# Minibinder variants against an oomycete Roadblock/LAMTOR2 domain-containing protein

Target, a Roadblock/LAMTOR2 domain-containing protein from Oomycota: METAAEMSPILQEKLNDVLSRYDALEAILVCTSEGVPLLKVSAEEKSELSYEYTETVLPTVFAGAAEQVGKLKFGAVQSVTAFFDDVVLIHINHAPLVITLVAPNSPHTGALHALASELRPALTPLKKCVESADVH

Starting binder: SNDDNIITLIIHLPLASVTLEFDKDKDKIISAIVRDKNGKVDPKKDKKITDDVMNAVLKLMLILKALQ

All structures and binding effects here come from model predictions, so experiments might show something different.

## The paired strand and nearby positions

The first mutant, His12→Pro, is predicted to bind far more weakly than the starting binder, our initial parent sequence. His12, in the binder's first strand, makes backbone hydrogen bonds with target Gln78 and Ser79 and rests against Ser79 and His113. With proline, no reliable complex emerges, probably because it lacks the backbone NH needed for strand pairing.

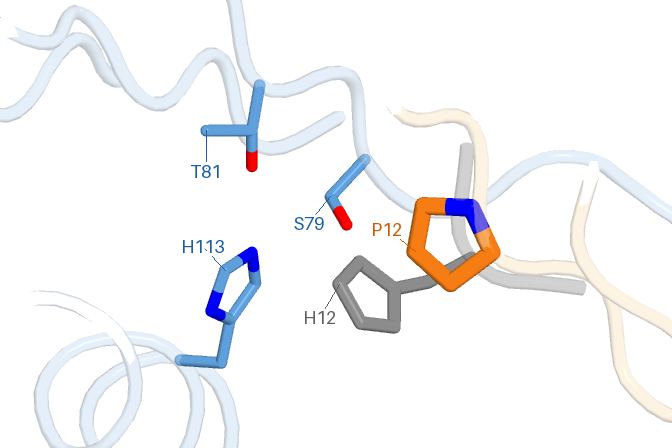
His12→Pro, with the old side chain gray, the new one orange, and target Ser79, Thr81 and His113 blue. Each close-up shows one of several predicted models, with close polar atoms joined by dashes; the discussion ignores those that don't recur across predictions.

Ile10→Val/Ala56→Leu is predicted to bind more weakly. Val10 keeps the strand's backbone bond to target Thr81 and its contact with Phe83. In the binder's helix, residue 56 shifts from target Gln68 to Val69, while the binder's own Gln68 leaves target Phe84. The bulkier leucine may displace the helix, but neither substitution is tested alone.

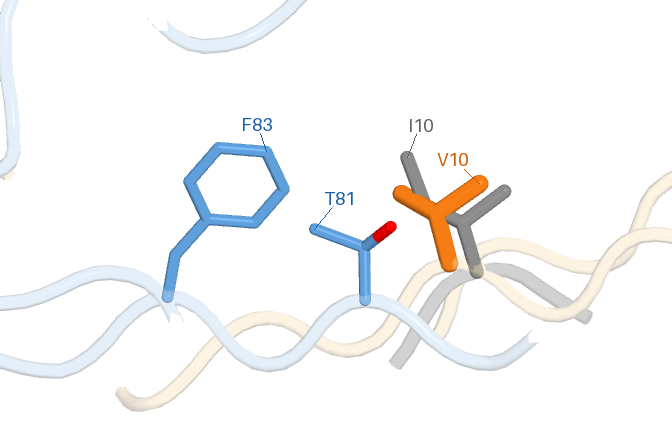
Ile10→Val beside target Thr81 and Phe83.

For His12→Pro/Asp46→Asn, the prediction is weaker binding. Pro12 only grazes target residues 77 to 79, losing histidine's backbone bonds, although binder Leu15 reaches target Phe74. Loop residue 46 has no lasting target contact in either form, so it is unclear why the drop is smaller than with proline alone.

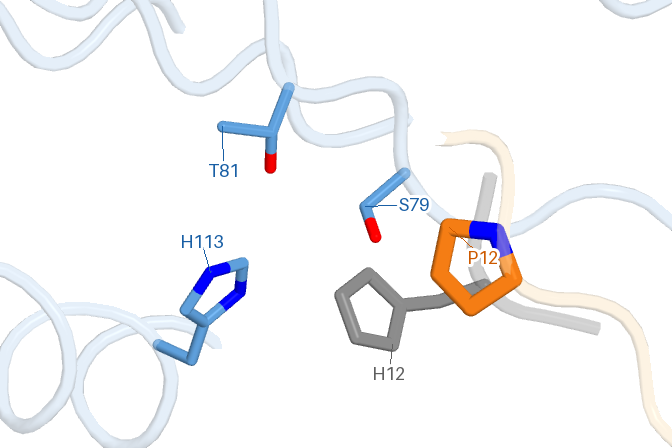
His12→Pro near target Ser79, Thr81 and His113.

Thr8→Val leaves predicted binding about the same, and the parent sequence stays. Both strand residues lie against target Phe83 and bond to its backbone, suggesting that the threonine hydroxyl is dispensable.

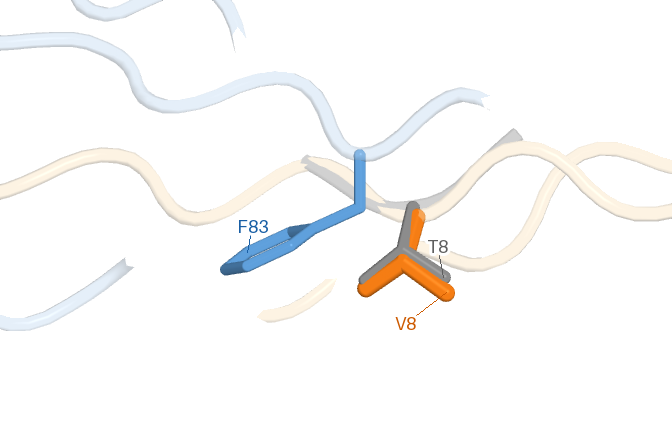
Thr8→Val next to target Phe83.

With Leu9→Gln, the design is predicted to bind far more weakly. Leu9 reaches from the first strand to target Val80 and Ala82, whereas the mutant cannot be placed with confidence. Burying a polar amide against these nonpolar side chains is a likely cost.

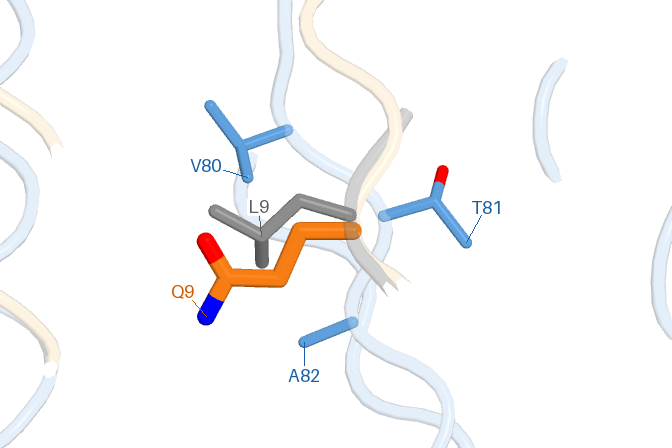
Leu9→Gln with target Val80, Thr81 and Ala82.

His12→Leu/Pro14→Ser is predicted to bind about as tightly as the parent sequence and is not kept. Leu12 leans on target Gln78 and preserves the backbone bonds, supporting the idea that the backbone matters most here. In the following loop, Ser14 trades proline's contact with target Gly75 for hydrogen bonds to Ala76, and binder Leu15 engages target Phe74, without net benefit.

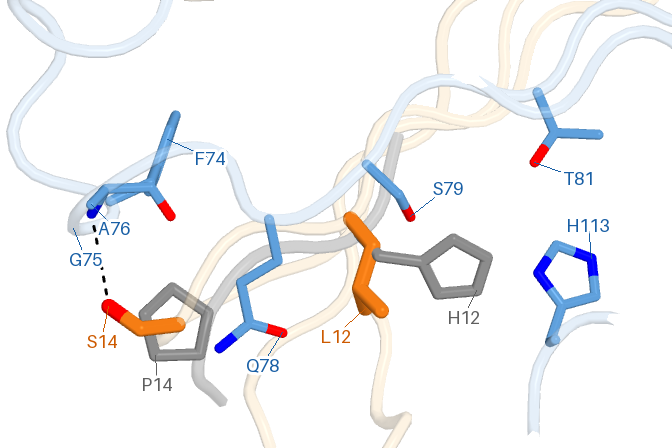
His12→Leu/Pro14→Ser along target Gly75, Ala76, Gln78 and Ser79.

## The binder loop around position 47

Lys47→Val is predicted to bind more tightly and becomes the parent sequence. The lysine has no steady partner on the target, but valine meets Phe74 in a target loop, as binder Ala16 and Val34 now do. A nonpolar cluster around that ring plausibly explains the gain, perhaps helped by a new salt bridge from binder Lys24 to target Asp85.

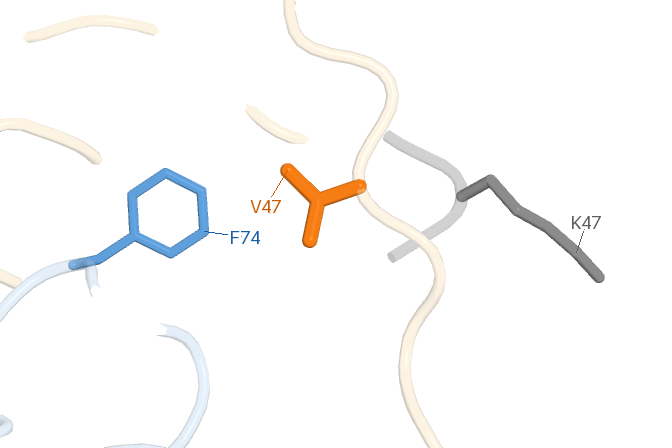
Lys47→Val by target Phe74, with the old binder superimposed on the new pose.

## Strand side chains at positions 9 and 11

Predicted binding tightens with Ile11→Phe, which is carried forward. Isoleucine touches target Val69, Val77 and Val80, and the larger ring extends to Ala65 as well, possibly filling the space between the target's helix and strand better. Binder His12 also gains a hydrogen bond to target Thr81, and binder Leu60 reaches target Phe62.

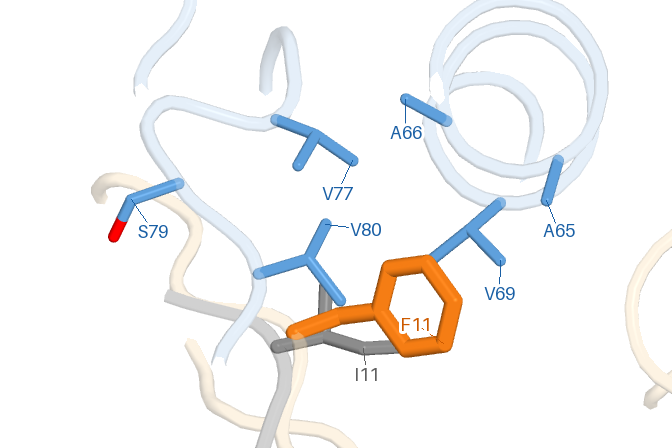
Ile11→Phe among target Ala65, Val69, Val77 and Val80.

Leu9→Ala makes little difference to predicted binding, so leucine stays. In this parent sequence Leu9 contacts target Ala82, which alanine merely brushes, while binder Val18 picks up target Val69. Set beside the glutamine mutant, this suggests that polarity matters more than size here, though the backgrounds differ.

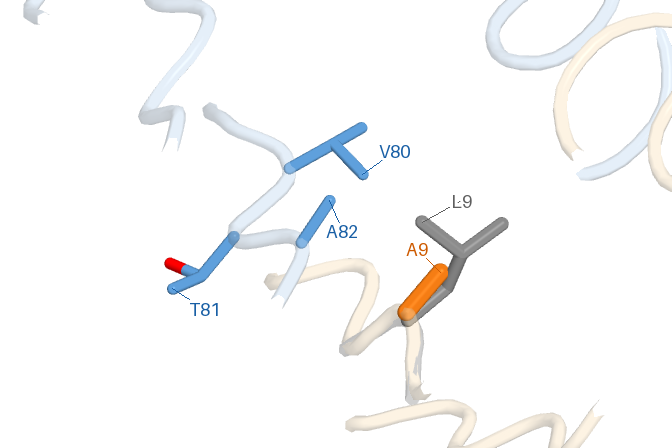
Leu9→Ala opposite target Val80, Thr81 and Ala82.

## The binder helix

Leu60→Tyr/Ile63→Gly is predicted to bind more tightly, and both substitutions enter the parent sequence. Leu60 sits against target Val61, Phe62 and Ala65. Tyrosine keeps the first two and reaches Leu58, Val80 and His91, hydrogen bonding to that histidine. Gly63 gives up isoleucine's packing with target Tyr53 and Val61 but bonds to Tyr53 through its backbone. A ring with a polar tip seems well suited to position 60, but the two contributions cannot be separated.

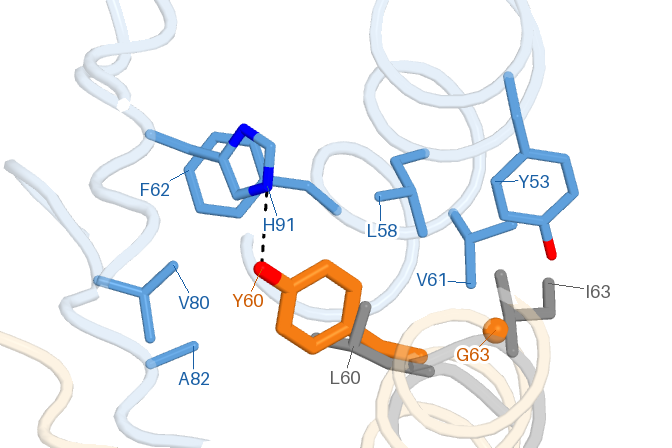
Leu60→Tyr/Ile63→Gly with target Tyr53, Leu58, Val61, Phe62 and His91.

Near the helix end, Leu67→Trp gives no clear change in predicted binding and is set aside. Leucine already touches target Tyr53, Leu58 and Phe84, and tryptophan adds Leu49, Thr54 and Leu89. However, binder Tyr60 loses target Val80 and binder Leu64 loses target Ala82, which may cancel the benefit.

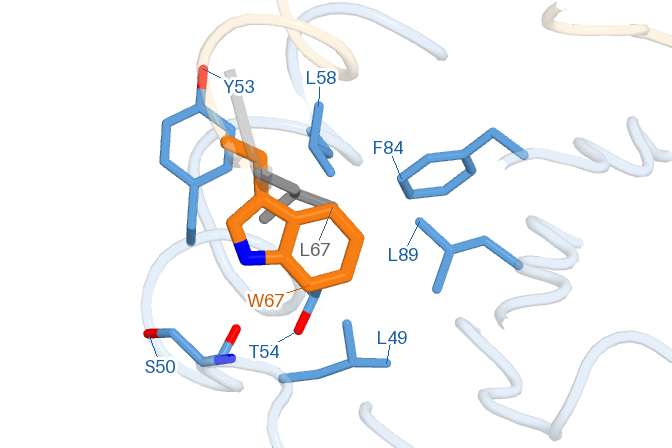
Leu67→Trp amid target Leu49, Tyr53, Thr54, Leu58, Phe84 and Leu89.

## The binder loop around position 42

The Asp42→Ile mutant is predicted to bind more tightly and takes over as the parent sequence. Aspartate makes no persistent target contact, whereas isoleucine settles against target Phe74 in place of binder Pro43. As at position 47, swapping a charge for a branched hydrocarbon probably shields the ring from water.

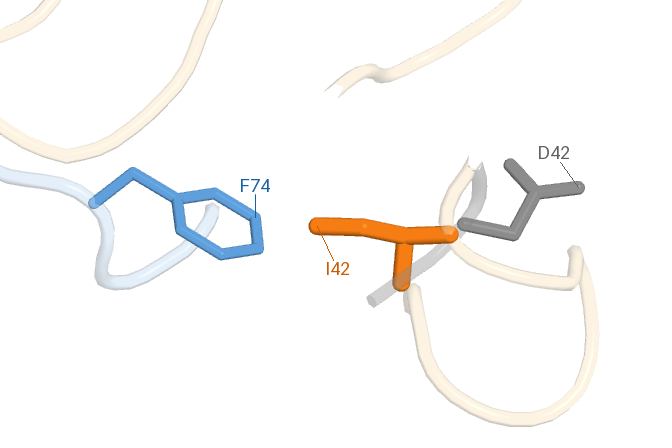
Asp42→Ile beside target Phe74.

## Positions facing the target's helices

Reverting with Phe11→Ile leaves predicted binding essentially level, so Phe11 remains. Isoleucine holds target Val69, Val77 and Val80 but loses Ala65, which binder Ala56 now touches. Binder Val53 and Gln68 also gain target Leu72 and Phe84, respectively, so the helix may be compensating in this background.

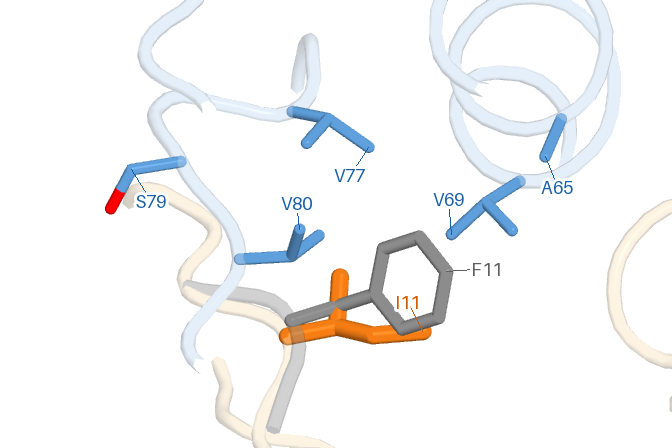
Phe11→Ile facing target Ala65, Val69, Val77 and Val80.

Asp3→Asn/Leu67→Met is predicted to bind neither more tightly nor more weakly, and is not retained. Loop residue 3 has no stable target contact either way. Methionine keeps leucine's contacts with target Tyr53 and Phe84 and adds Leu89, so this site appears to accept several hydrophobic shapes.

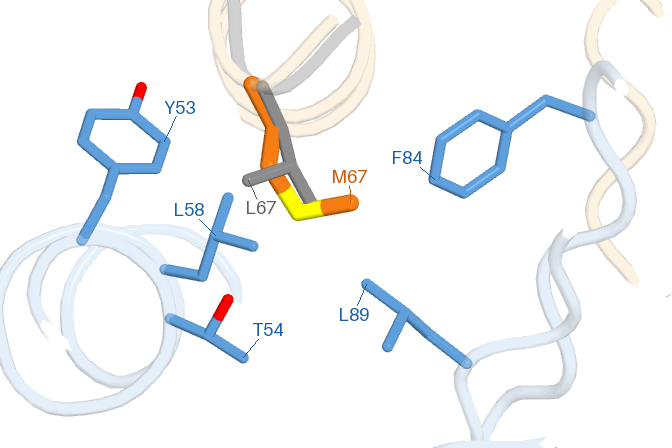
Leu67→Met near target Tyr53, Phe84 and Leu89.

In the second strand, Val18→Arg yields similar predicted binding, and the parent sequence stands. Valine only skims target Val69 and Leu72, while arginine lies along Leu72 and hydrogen bonds to the Lys73 backbone. Binder Ile49 and Val53 also reach target Leu72, but binder Leu15 loses its packing and backbone bond with target Phe74, perhaps an even trade.

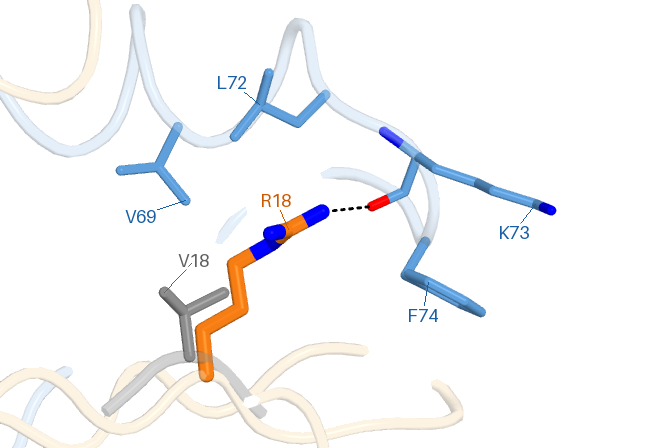
Val18→Arg with target Val69, Leu72, Lys73 and Phe74.

Phe11→Asn is predicted to bind about equally well and is not adopted. Asparagine retains target Val69 and Val80 but loses Ala65 and Val77. Binder Ala56 and Gln68 again gain contacts, while binder Tyr60 leaves target Val80. These shifts do not explain why such a nonpolar site tolerates an amide.

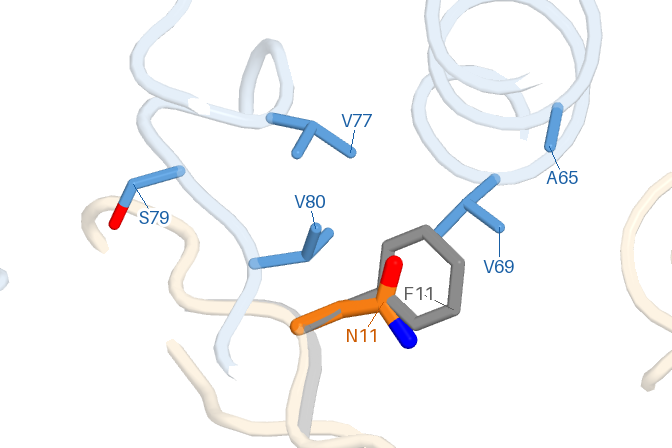
Phe11→Asn among target Ala65, Val69, Val77 and Val80.

## The whole interface

The best design carries Ile11→Phe/Asp42→Ile/Lys47→Val/Leu60→Tyr/Ile63→Gly and is predicted to bind far more tightly than the start, with a confidently modelled interface.

Final binder: SNDDNIITLIFHLPLASVTLEFDKDKDKIISAIVRDKNGKVIPKKDVKITDDVMNAVLKYMLGLKALQ

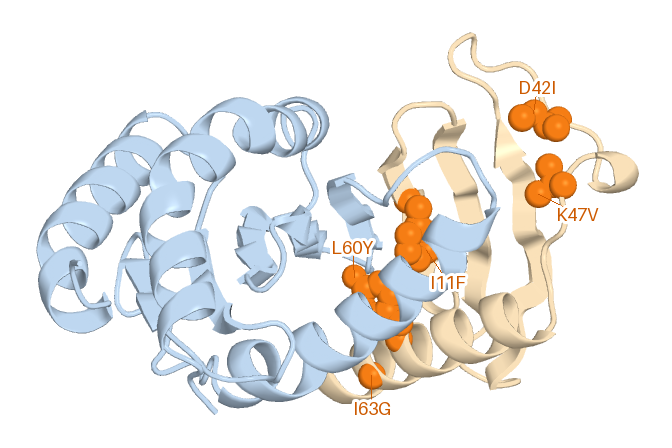
The final complex, with the target pale blue, the binder pale orange and side chains that differ from the start as orange spheres.

The predictions favor a binder strand whose residues 8, 10 and 12 pair with the target backbone from Gln78 to Phe83. Side chains at 8 and 12 can vary, but proline at 12 should be avoided. Position 9 appears to need a nonpolar residue, accepting leucine or alanine but not glutamine. Phenylalanine at 11 helps in an earlier background, yet is replaceable once the other substitutions are present.

Beyond the strand, the models prefer branched hydrophobic residues over charged ones at binder positions 42 and 47, around target Phe74. On the helix they favor Tyr60 together with Gly63, hydrogen bonded to target His91 and Tyr53, while binder Leu64 and Leu67 cover target Phe84. Longer side chains at 18 or 67 touch more of the target without tightening predicted binding.